# Design review: a nanobody against a HalOD1 domain

## The starting design and how it sat

The starting design was a 113-residue nanobody modelled against a HalOD1 output domain-containing protein from Haloarculaceae. All structures and changes in binding described here were predicted, not measured.

Target sequence: MEHPKTLATSAEFVESVSPLEFDTESESFRATYHSGHDSTSLAVIAVVATALDREPQNLTPLQSVIEVDALDILMGSSTGPSNCDRISFAYHGFELTVTNEGVIKATSSRE

Starting nanobody: EVQLVESGGGVVQPGGSLRLSCVASRINVSDYIMAWYRQTPGNQRDWLATILRNGTTWYADSVKGRFTVSRDNAKNTVYLQMNSLRPEDTALYYCRDYLGDYWGQGTLVTVSS

The two are predicted to dock like this:
Amino acid sequence: MEHPKTLATSAEFVESVSPLEFDTESESFRATYHSGHDSTSLAVIAVVATALDREPQNLTPLQSVIEVDALDILMGSSTGPSNCDRISFAYHGFELTVTNEGVIKATSSRE
Amino acid sequence: EVQLVESGGGVVQPGGSLRLSCVASRINVSDYIMAWYRQTPGNQRDWLATILRNGTTWYADSVKGRFTVSRDNAKNTVYLQMNSLRPEDTALYYCRDYLGDYWGQGTLVTVSS
Repeated sequence: MEHPKTLATSAEFVESVSPLEFDTESESFRATYHSGHDSTSLAVIAVVATALDREPQNLTPLQSVIEVDALDILMGSSTGPSNCDRISFAYHGFELTVTNEGVIKATSSRE
Repeated sequence: EVQLVESGGGVVQPGGSLRLSCVASRINVSDYIMAWYRQTPGNQRDWLATILRNGTTWYADSVKGRFTVSRDNAKNTVYLQMNSLRPEDTALYYCRDYLGDYWGQGTLVTVSS
């Protein structure tokens, strides 16, 4: 019996987001994206929608929990981060962490 | 308030099998990301398996190929089928809503000859 080790994202509006995987060591969902190609905010939405198996339009708007424009500017590779190596915020019960290397990690915000 | 009740633990010989059950109340398990963990005395809980709403699953390397997580939505139950059990699988087993903060009492599995 073969099981997929990753889950392809369902968000077709974000081309560079990798299939979603679950990291055993950190117990978190993980994906990568190309920040020079896709916006960070849309990549985050794609990851969360995929993990929850929900349509992106049925999620709480990301802009209600974080300044989306600021997120996209800080993590965009074409503008260069202003020394922001990573940013973390809560969204849909996850603690999201986005790195300047294009990694999105989503873990339970409860410990 | 949400309750998750684990059962099906017991004493089994190495190489044996057990199926654990996790029955939920106040939520439908089909709407949540569900996970199994285990704990030995003096240690942190170890993640074992996760199942998404769409049925996609992941397993820790230590149990991959031997354990299978599944869900029966009609019974509001998540299962952990454990095959080829080893003494190191002896532990207290918990299920959890991955994003929730509830831990139940667990069900004890003892693997010994």

Residues are numbered sequentially along each chain, without an antibody numbering scheme.

The binder's Ile33 (CDR1), Leu52 and Trp58 (CDR2) and Tyr98 (CDR3) gathered around target Phe29, while Trp58, Tyr98 and framework Trp47 met target Phe22. Binder Arg53 and Asn54 lay against the target's Leu52–Asp53 segment. In CDR3, Leu99 touched target Phe94 and Ser108, and Asp101 formed a salt bridge with target Arg110. Each variant was built from and compared with the template, the best design up to that point.

## The loops around target Phe22, Phe29 and Ser108

Due to G100N, the predicted interaction was undermined. Binder Gly100 had grazed target Ser108 and Arg110, whereas asparagine found no lasting partner. Hydrogen bonds appeared elsewhere, including one from binder Tyr37 to target Glu27, so the contacts did not readily explain the loss.

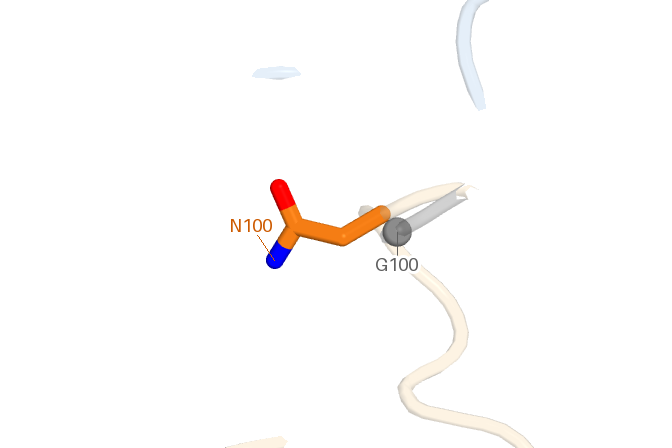
G100N, with no target residue near enough to draw; close-ups show the old side chain in gray, the new in orange and target residues in blue. Here and below, any dashes link polar atoms that lie close in one sampled model; the description keeps to bonds found in a majority of the models.

Variant I33E led to a large loss of predicted affinity. Binder Ile33 had rested against target Phe29, and with glutamate the complex could not be modelled reliably. A carboxylate is costly to strip of water and probably suited this hydrophobic surface poorly.

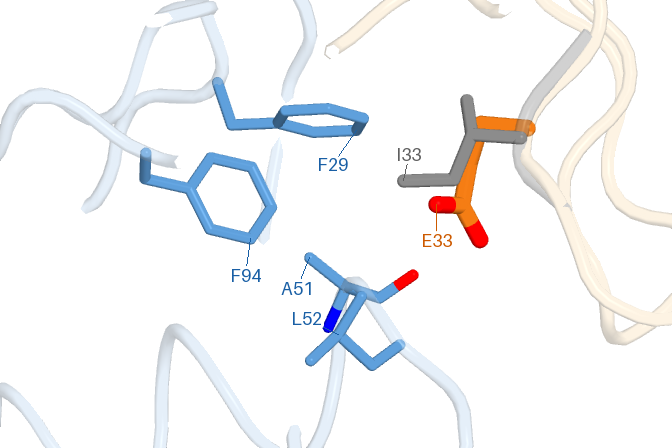
I33E laid onto the template's pose, with target Phe29, Ala51, Leu52 and Phe94.

T50Y seemed to hurt predicted binding badly. Thr50 in CDR2 had only brushed target Phe22, and the variant had no dependable placement. There may have been too little room for a tyrosine ring.

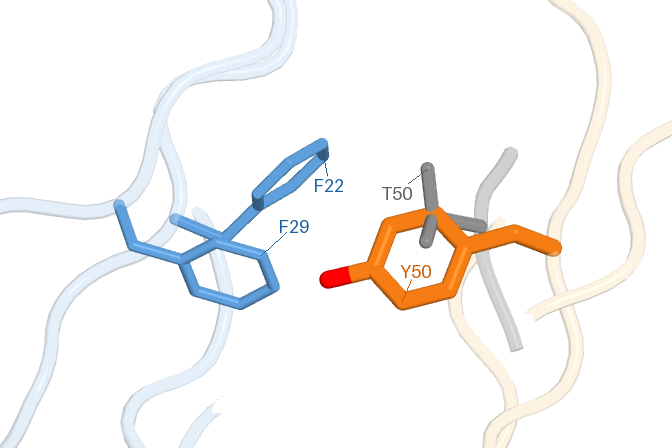
T50Y beside target Phe22 and Phe29.

With Y59H/L99G, the modelled interaction was severely undermined. Binder Tyr59 had made only glancing contact with target Thr24, while Leu99 had covered target Phe94 and Ser108. No trustworthy pose emerged. Removing the leucine's hydrophobic bulk was a plausible cause, but neither mutation was tested alone.

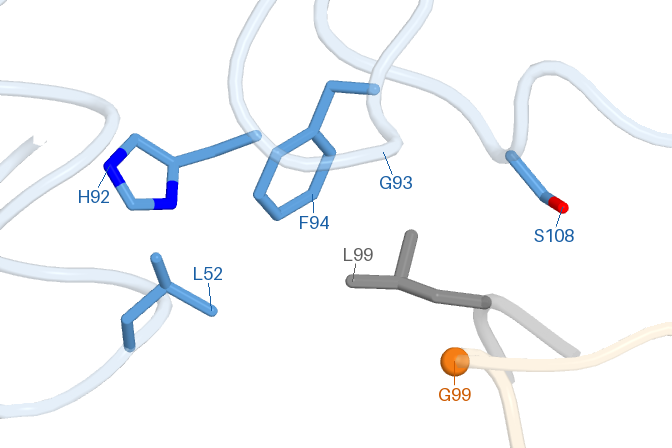
L99G laid onto the template's pose, with target Leu52, Gly93, Phe94 and Ser108.

Variant W58F/R96T brought a loss of predicted affinity. Binder Trp58 had spanned target Lys5, Leu7, Glu21, Phe22 and Phe29 and hydrogen-bonded to the Lys5 backbone. Phenylalanine, smaller and lacking the indole NH, kept only Phe22. Binder Thr96 gained a hydrogen bond to target Arg110, which Arg96 had scarcely reached, but this apparently did not compensate.

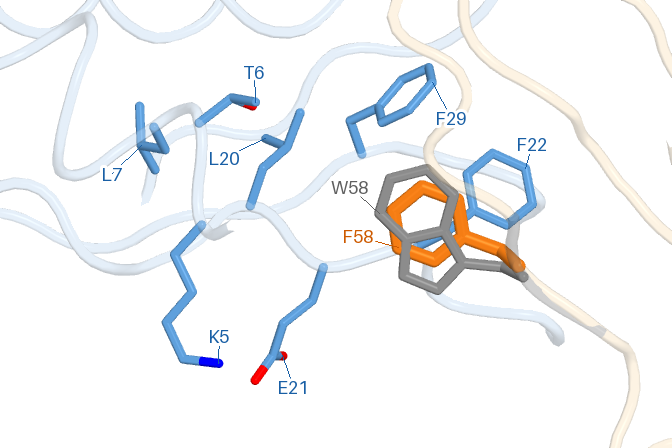
W58F among target Lys5, Leu7, Glu21, Phe22 and Phe29.

V29I/Y98W appeared to do serious harm to predicted binding. Binder position 29 had no stable target contact before or after. Trp98 kept much of the tyrosine's packing but lost its hydrogen bond to the target Glu27 backbone, while binder Ile33 and Asn54 lost hold of target Phe29 and Asp53, respectively. The larger ring may have unseated the neighbouring loops.

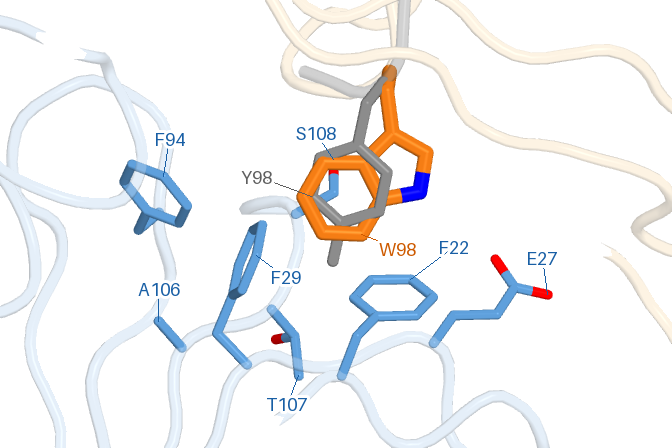
Y98W with target Phe22, Glu27, Phe29, Thr107 and Ser108.

## CDR2 near target Asp53, and the CDR3 tip

Due to N54Y, the computed interaction was greatly weakened. Binder Asn54 had lain against target Asp53, and the variant could not be placed with confidence. A bulky ring may not have fitted beside this polar loop.

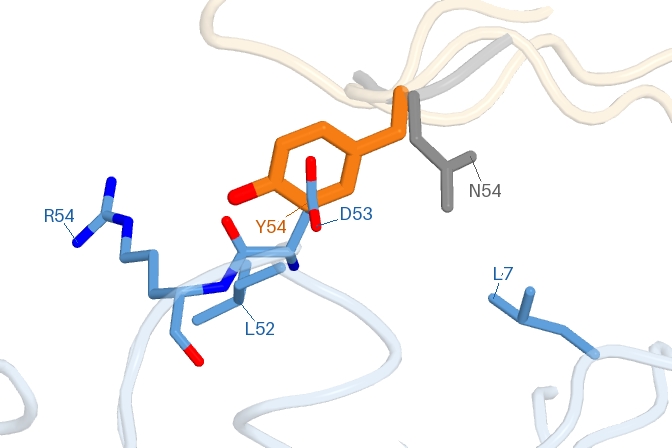
N54Y laid onto the template's pose, near target Leu7, Leu52, Asp53 and Arg54.

Variant G100F lowered predicted affinity. The ring found no regular partner where glycine had skimmed the target, and binder Leu99 lost its contact with target Ser108. The substitution may have disturbed its neighbour while adding nothing itself.

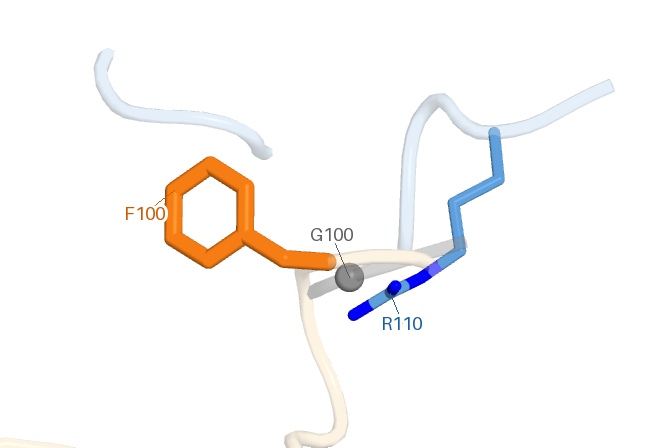
G100F near target Arg110.

N54S/Y98W seemed very damaging to predicted binding. Binder Asn54 had touched target Asp53 and Tyr98 had bonded to the target Glu27 backbone, but no reliable pose showed what replaced these contacts. Both variants containing Y98W had now fared very poorly, casting suspicion on tryptophan without isolating it.

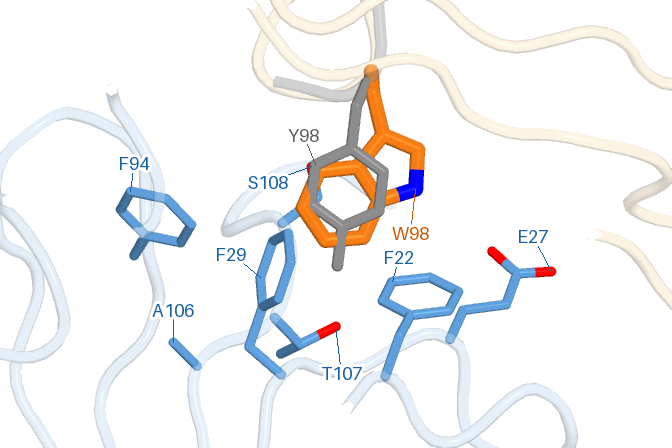
Y98W in the N54S/Y98W variant, with target Phe22, Glu27, Phe29 and Ser108.

Under L52I/G100W, the predicted interaction was essentially undisturbed. Binder Ile52 met target Phe29 as leucine had, and Trp100 formed no persistent contact. New hydrogen bonds from binder Tyr37 and Tyr98 may have offset the contacts lost by Arg53 and Leu99. Bulk at position 100 was evidently not always penalized.

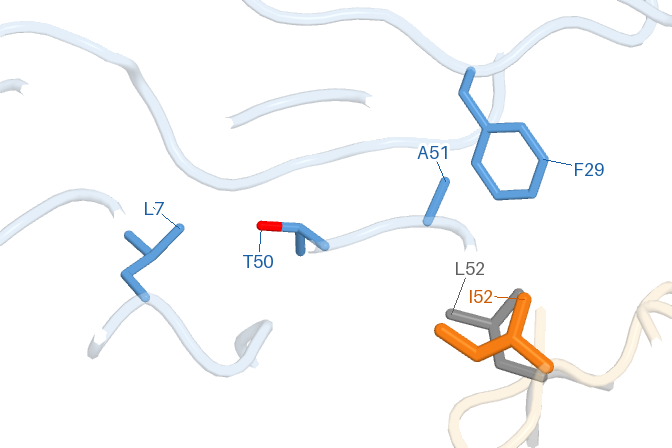
Binder L52I with target Leu7, Phe29, Thr50 and Ala51.

Variant T57V/Y98M gave a drop in predicted affinity. Binder position 57 did not steadily engage the target in either form. The nanobody adopted a different pose, with Met98 on target Ile73 and Leu74 instead of the Phe22 and Phe29 patch. The tyrosine's ring and hydroxyl had probably helped to fix the original orientation.

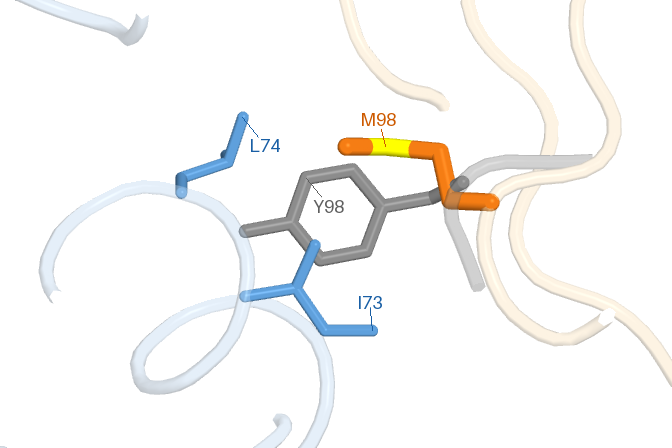
Y98M with the old binder laid onto the new pose, beside target Ile73 and Leu74.

G100D seemed not to matter for predicted binding, and the template was retained. Although glycine had lain near target Arg110, aspartate formed no salt bridge or other stable contact. The contacts did not reveal why it was tolerated when the similarly sized asparagine was not.

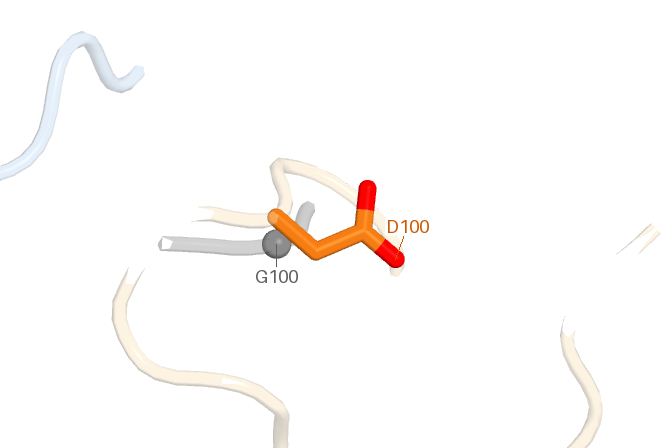
G100D, with no target residue close enough to be shown.

Due to L99I, the modelled interaction was weakened. Binder Ile99 kept target Phe94 but exchanged Ser108 for Gly93. Isoleucine is about as hydrophobic as leucine but branches closer to the backbone, so shape probably mattered here.

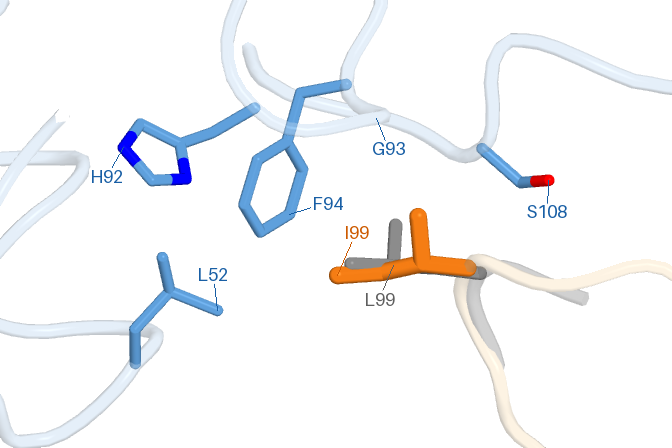
L99I with target Leu52, His92, Gly93, Phe94 and Ser108.

Variant L52V/Y98M resulted in lower predicted affinity. The pose changed: binder residue 52 left target Phe29 for Glu67, and Met98 again settled on target Ile73 and Leu74. The same relocation with a different companion mutation pointed to Y98M as the likely cause.

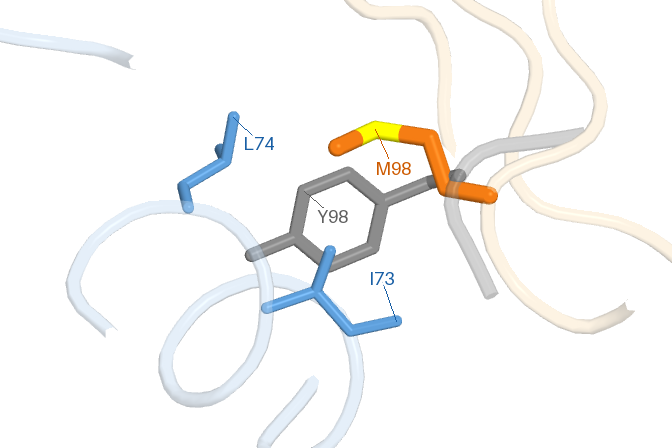
Y98M in the L52V/Y98M variant, with the old binder laid onto the new pose near target Ile73 and Leu74.

## CDR3 beside target Phe94 and Arg110

D101Y seemed to help predicted binding, and this variant became the template. Binder Tyr101 gave up the aspartate's salt bridge but still lay against target Arg110, whose flat, charged end can pair well with an aromatic ring. Binder Arg45 gained a salt bridge to target Glu27, and Tyr98 added packing against target Glu27 and Phe94. The benefit may have come from this wider adjustment.

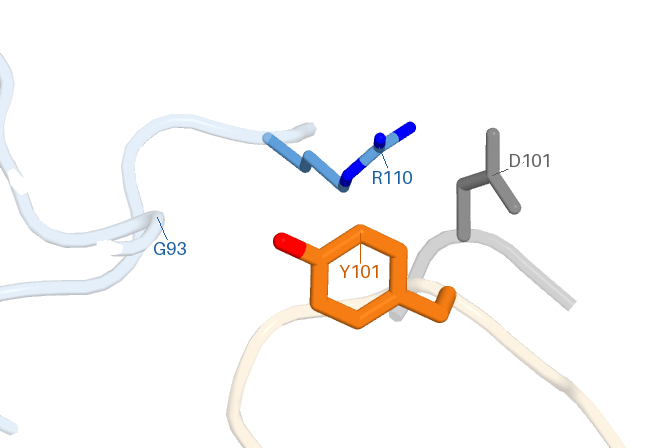
D101Y with the old binder laid onto the new pose, beside target Gly93 and Arg110.

Due to N28S/L99F, the predicted interaction was reinforced, and both mutations joined D101Y in the template. Binder position 28 had no steady partner either way. Phe99 kept the leucine's contacts with target Gly93, Phe94 and Ser108 and also reached target Leu52, while its backbone hydrogen bond moved from Ser108 to Arg110. Binder Tyr98 gained a bond to the target Ser108 backbone, and the Arg45 salt bridge disappeared. Fuller coverage of the hydrophobic patch was the likeliest explanation, although L99F was not tested alone.

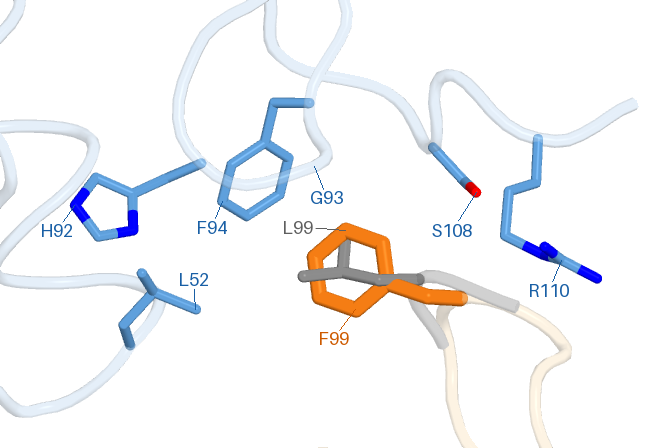
L99F with target Leu52, Gly93, Phe94, Ser108 and Arg110.

## The CDR2 face and the Arg110 edge

Variant T50V/G100E produced a large fall in predicted affinity. Binder Val50 made firmer contact with target Phe22 than threonine had, while Trp58 shifted from target Phe29 to Glu21. In this template, the backbone of binder Gly100 had hydrogen-bonded to target Arg110, and Glu100 lost that bond. Either disturbance could have been responsible.

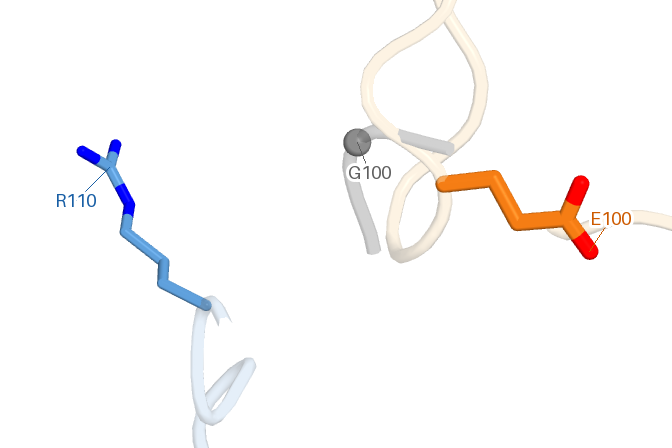
G100E near target Arg110.

N54S/W58Y seemed to hurt predicted binding. Binder Ser54 preserved the contact with target Asp53. Tyr58 kept target Phe22, added Glu21 and bonded to the Leu20 backbone, but gave up Phe29. The salt bridge from binder Arg45 to target Glu27 also returned. These gains may have been worth less than the tryptophan's reach across both phenylalanines.

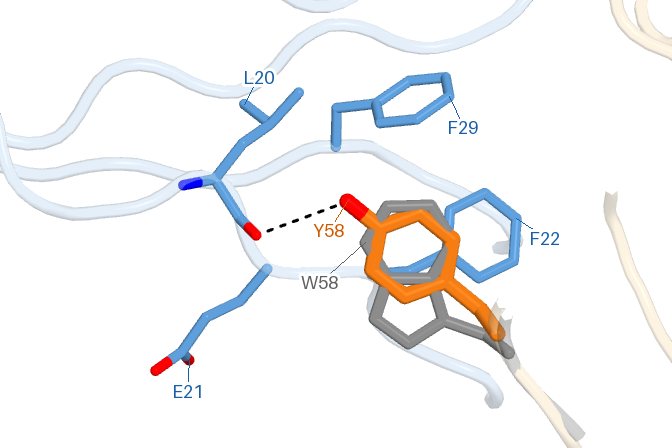
W58Y with target Leu20, Glu21, Phe22 and Phe29.

With R53I/Y101V, the computed interaction was sharply undermined. Binder Ile53 removed a positive charge close to target Arg54 and still touched target Leu52 and Asp53, but could not reproduce the arginine's hydrogen bonds to their backbone. Binder Val101 lost target Arg110, Asn54 lost target Asp53, and Tyr98 lost target Phe22. The damage could not be assigned to one mutation.

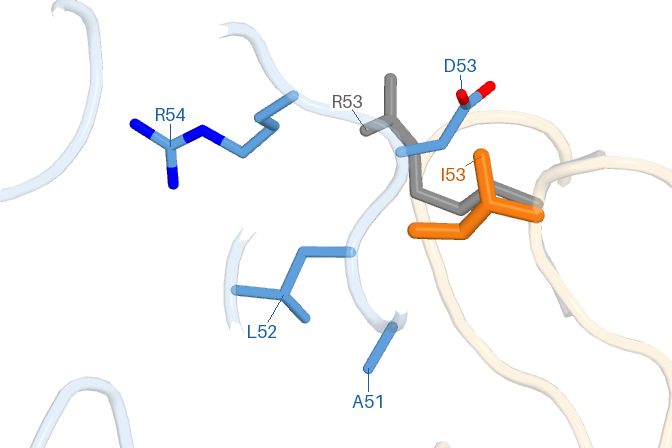
Binder R53I with target Ala51, Leu52, Asp53 and Arg54.

## The interface as a whole

The best design overall carried N28S/L99F/D101Y. It was predicted to bind better than the starting nanobody, and its interface was modelled with moderate confidence.

Final nanobody: EVQLVESGGGVVQPGGSLRLSCVASRISVSDYIMAWYRQTPGNQRDWLATILRNGTTWYADSVKGRFTVSRDNAKNTVYLQMNSLRPEDTALYYCRDYFGYYWGQGTLVTVSS

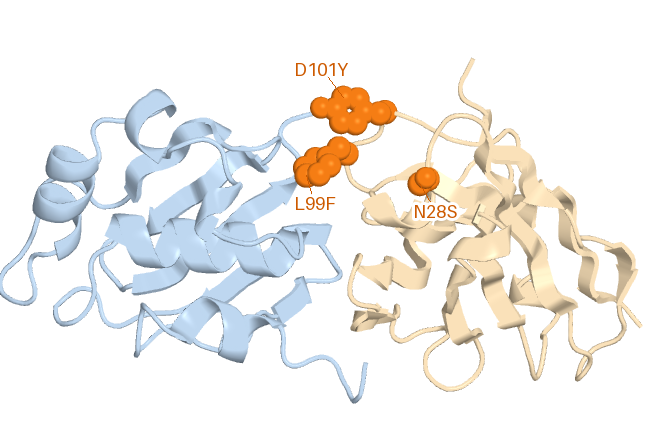
The final complex, with the target in pale blue, the binder in pale orange and the side chains of N28S/L99F/D101Y as orange spheres.

The predictions favored a binder that covered target Phe22 and Phe29 with aromatic and aliphatic side chains: Trp47, Trp58 and Tyr98, supported by Ile33 and a leucine or isoleucine at 52. Tyrosine suited position 98, apparently because it combined ring packing with hydrogen bonds to the target backbone. They also favored aromatics further along CDR3, with Phe99 against target Leu52 and Phe94, and Tyr101 against target Arg110. Near target Asp53, the preferred design kept a hydrogen-bond donor at binder position 53 and a compact polar residue at 54.

The predictions disfavored an acidic residue at binder position 33, tyrosine at 50 or 54, and isoleucine at 99. Paired mutations also counted against smaller rings at 58, tryptophan or methionine at 98, and glycine at 99, though less conclusively. No replacement at 100 made a lasting target contact, so glycine remained the safest choice there.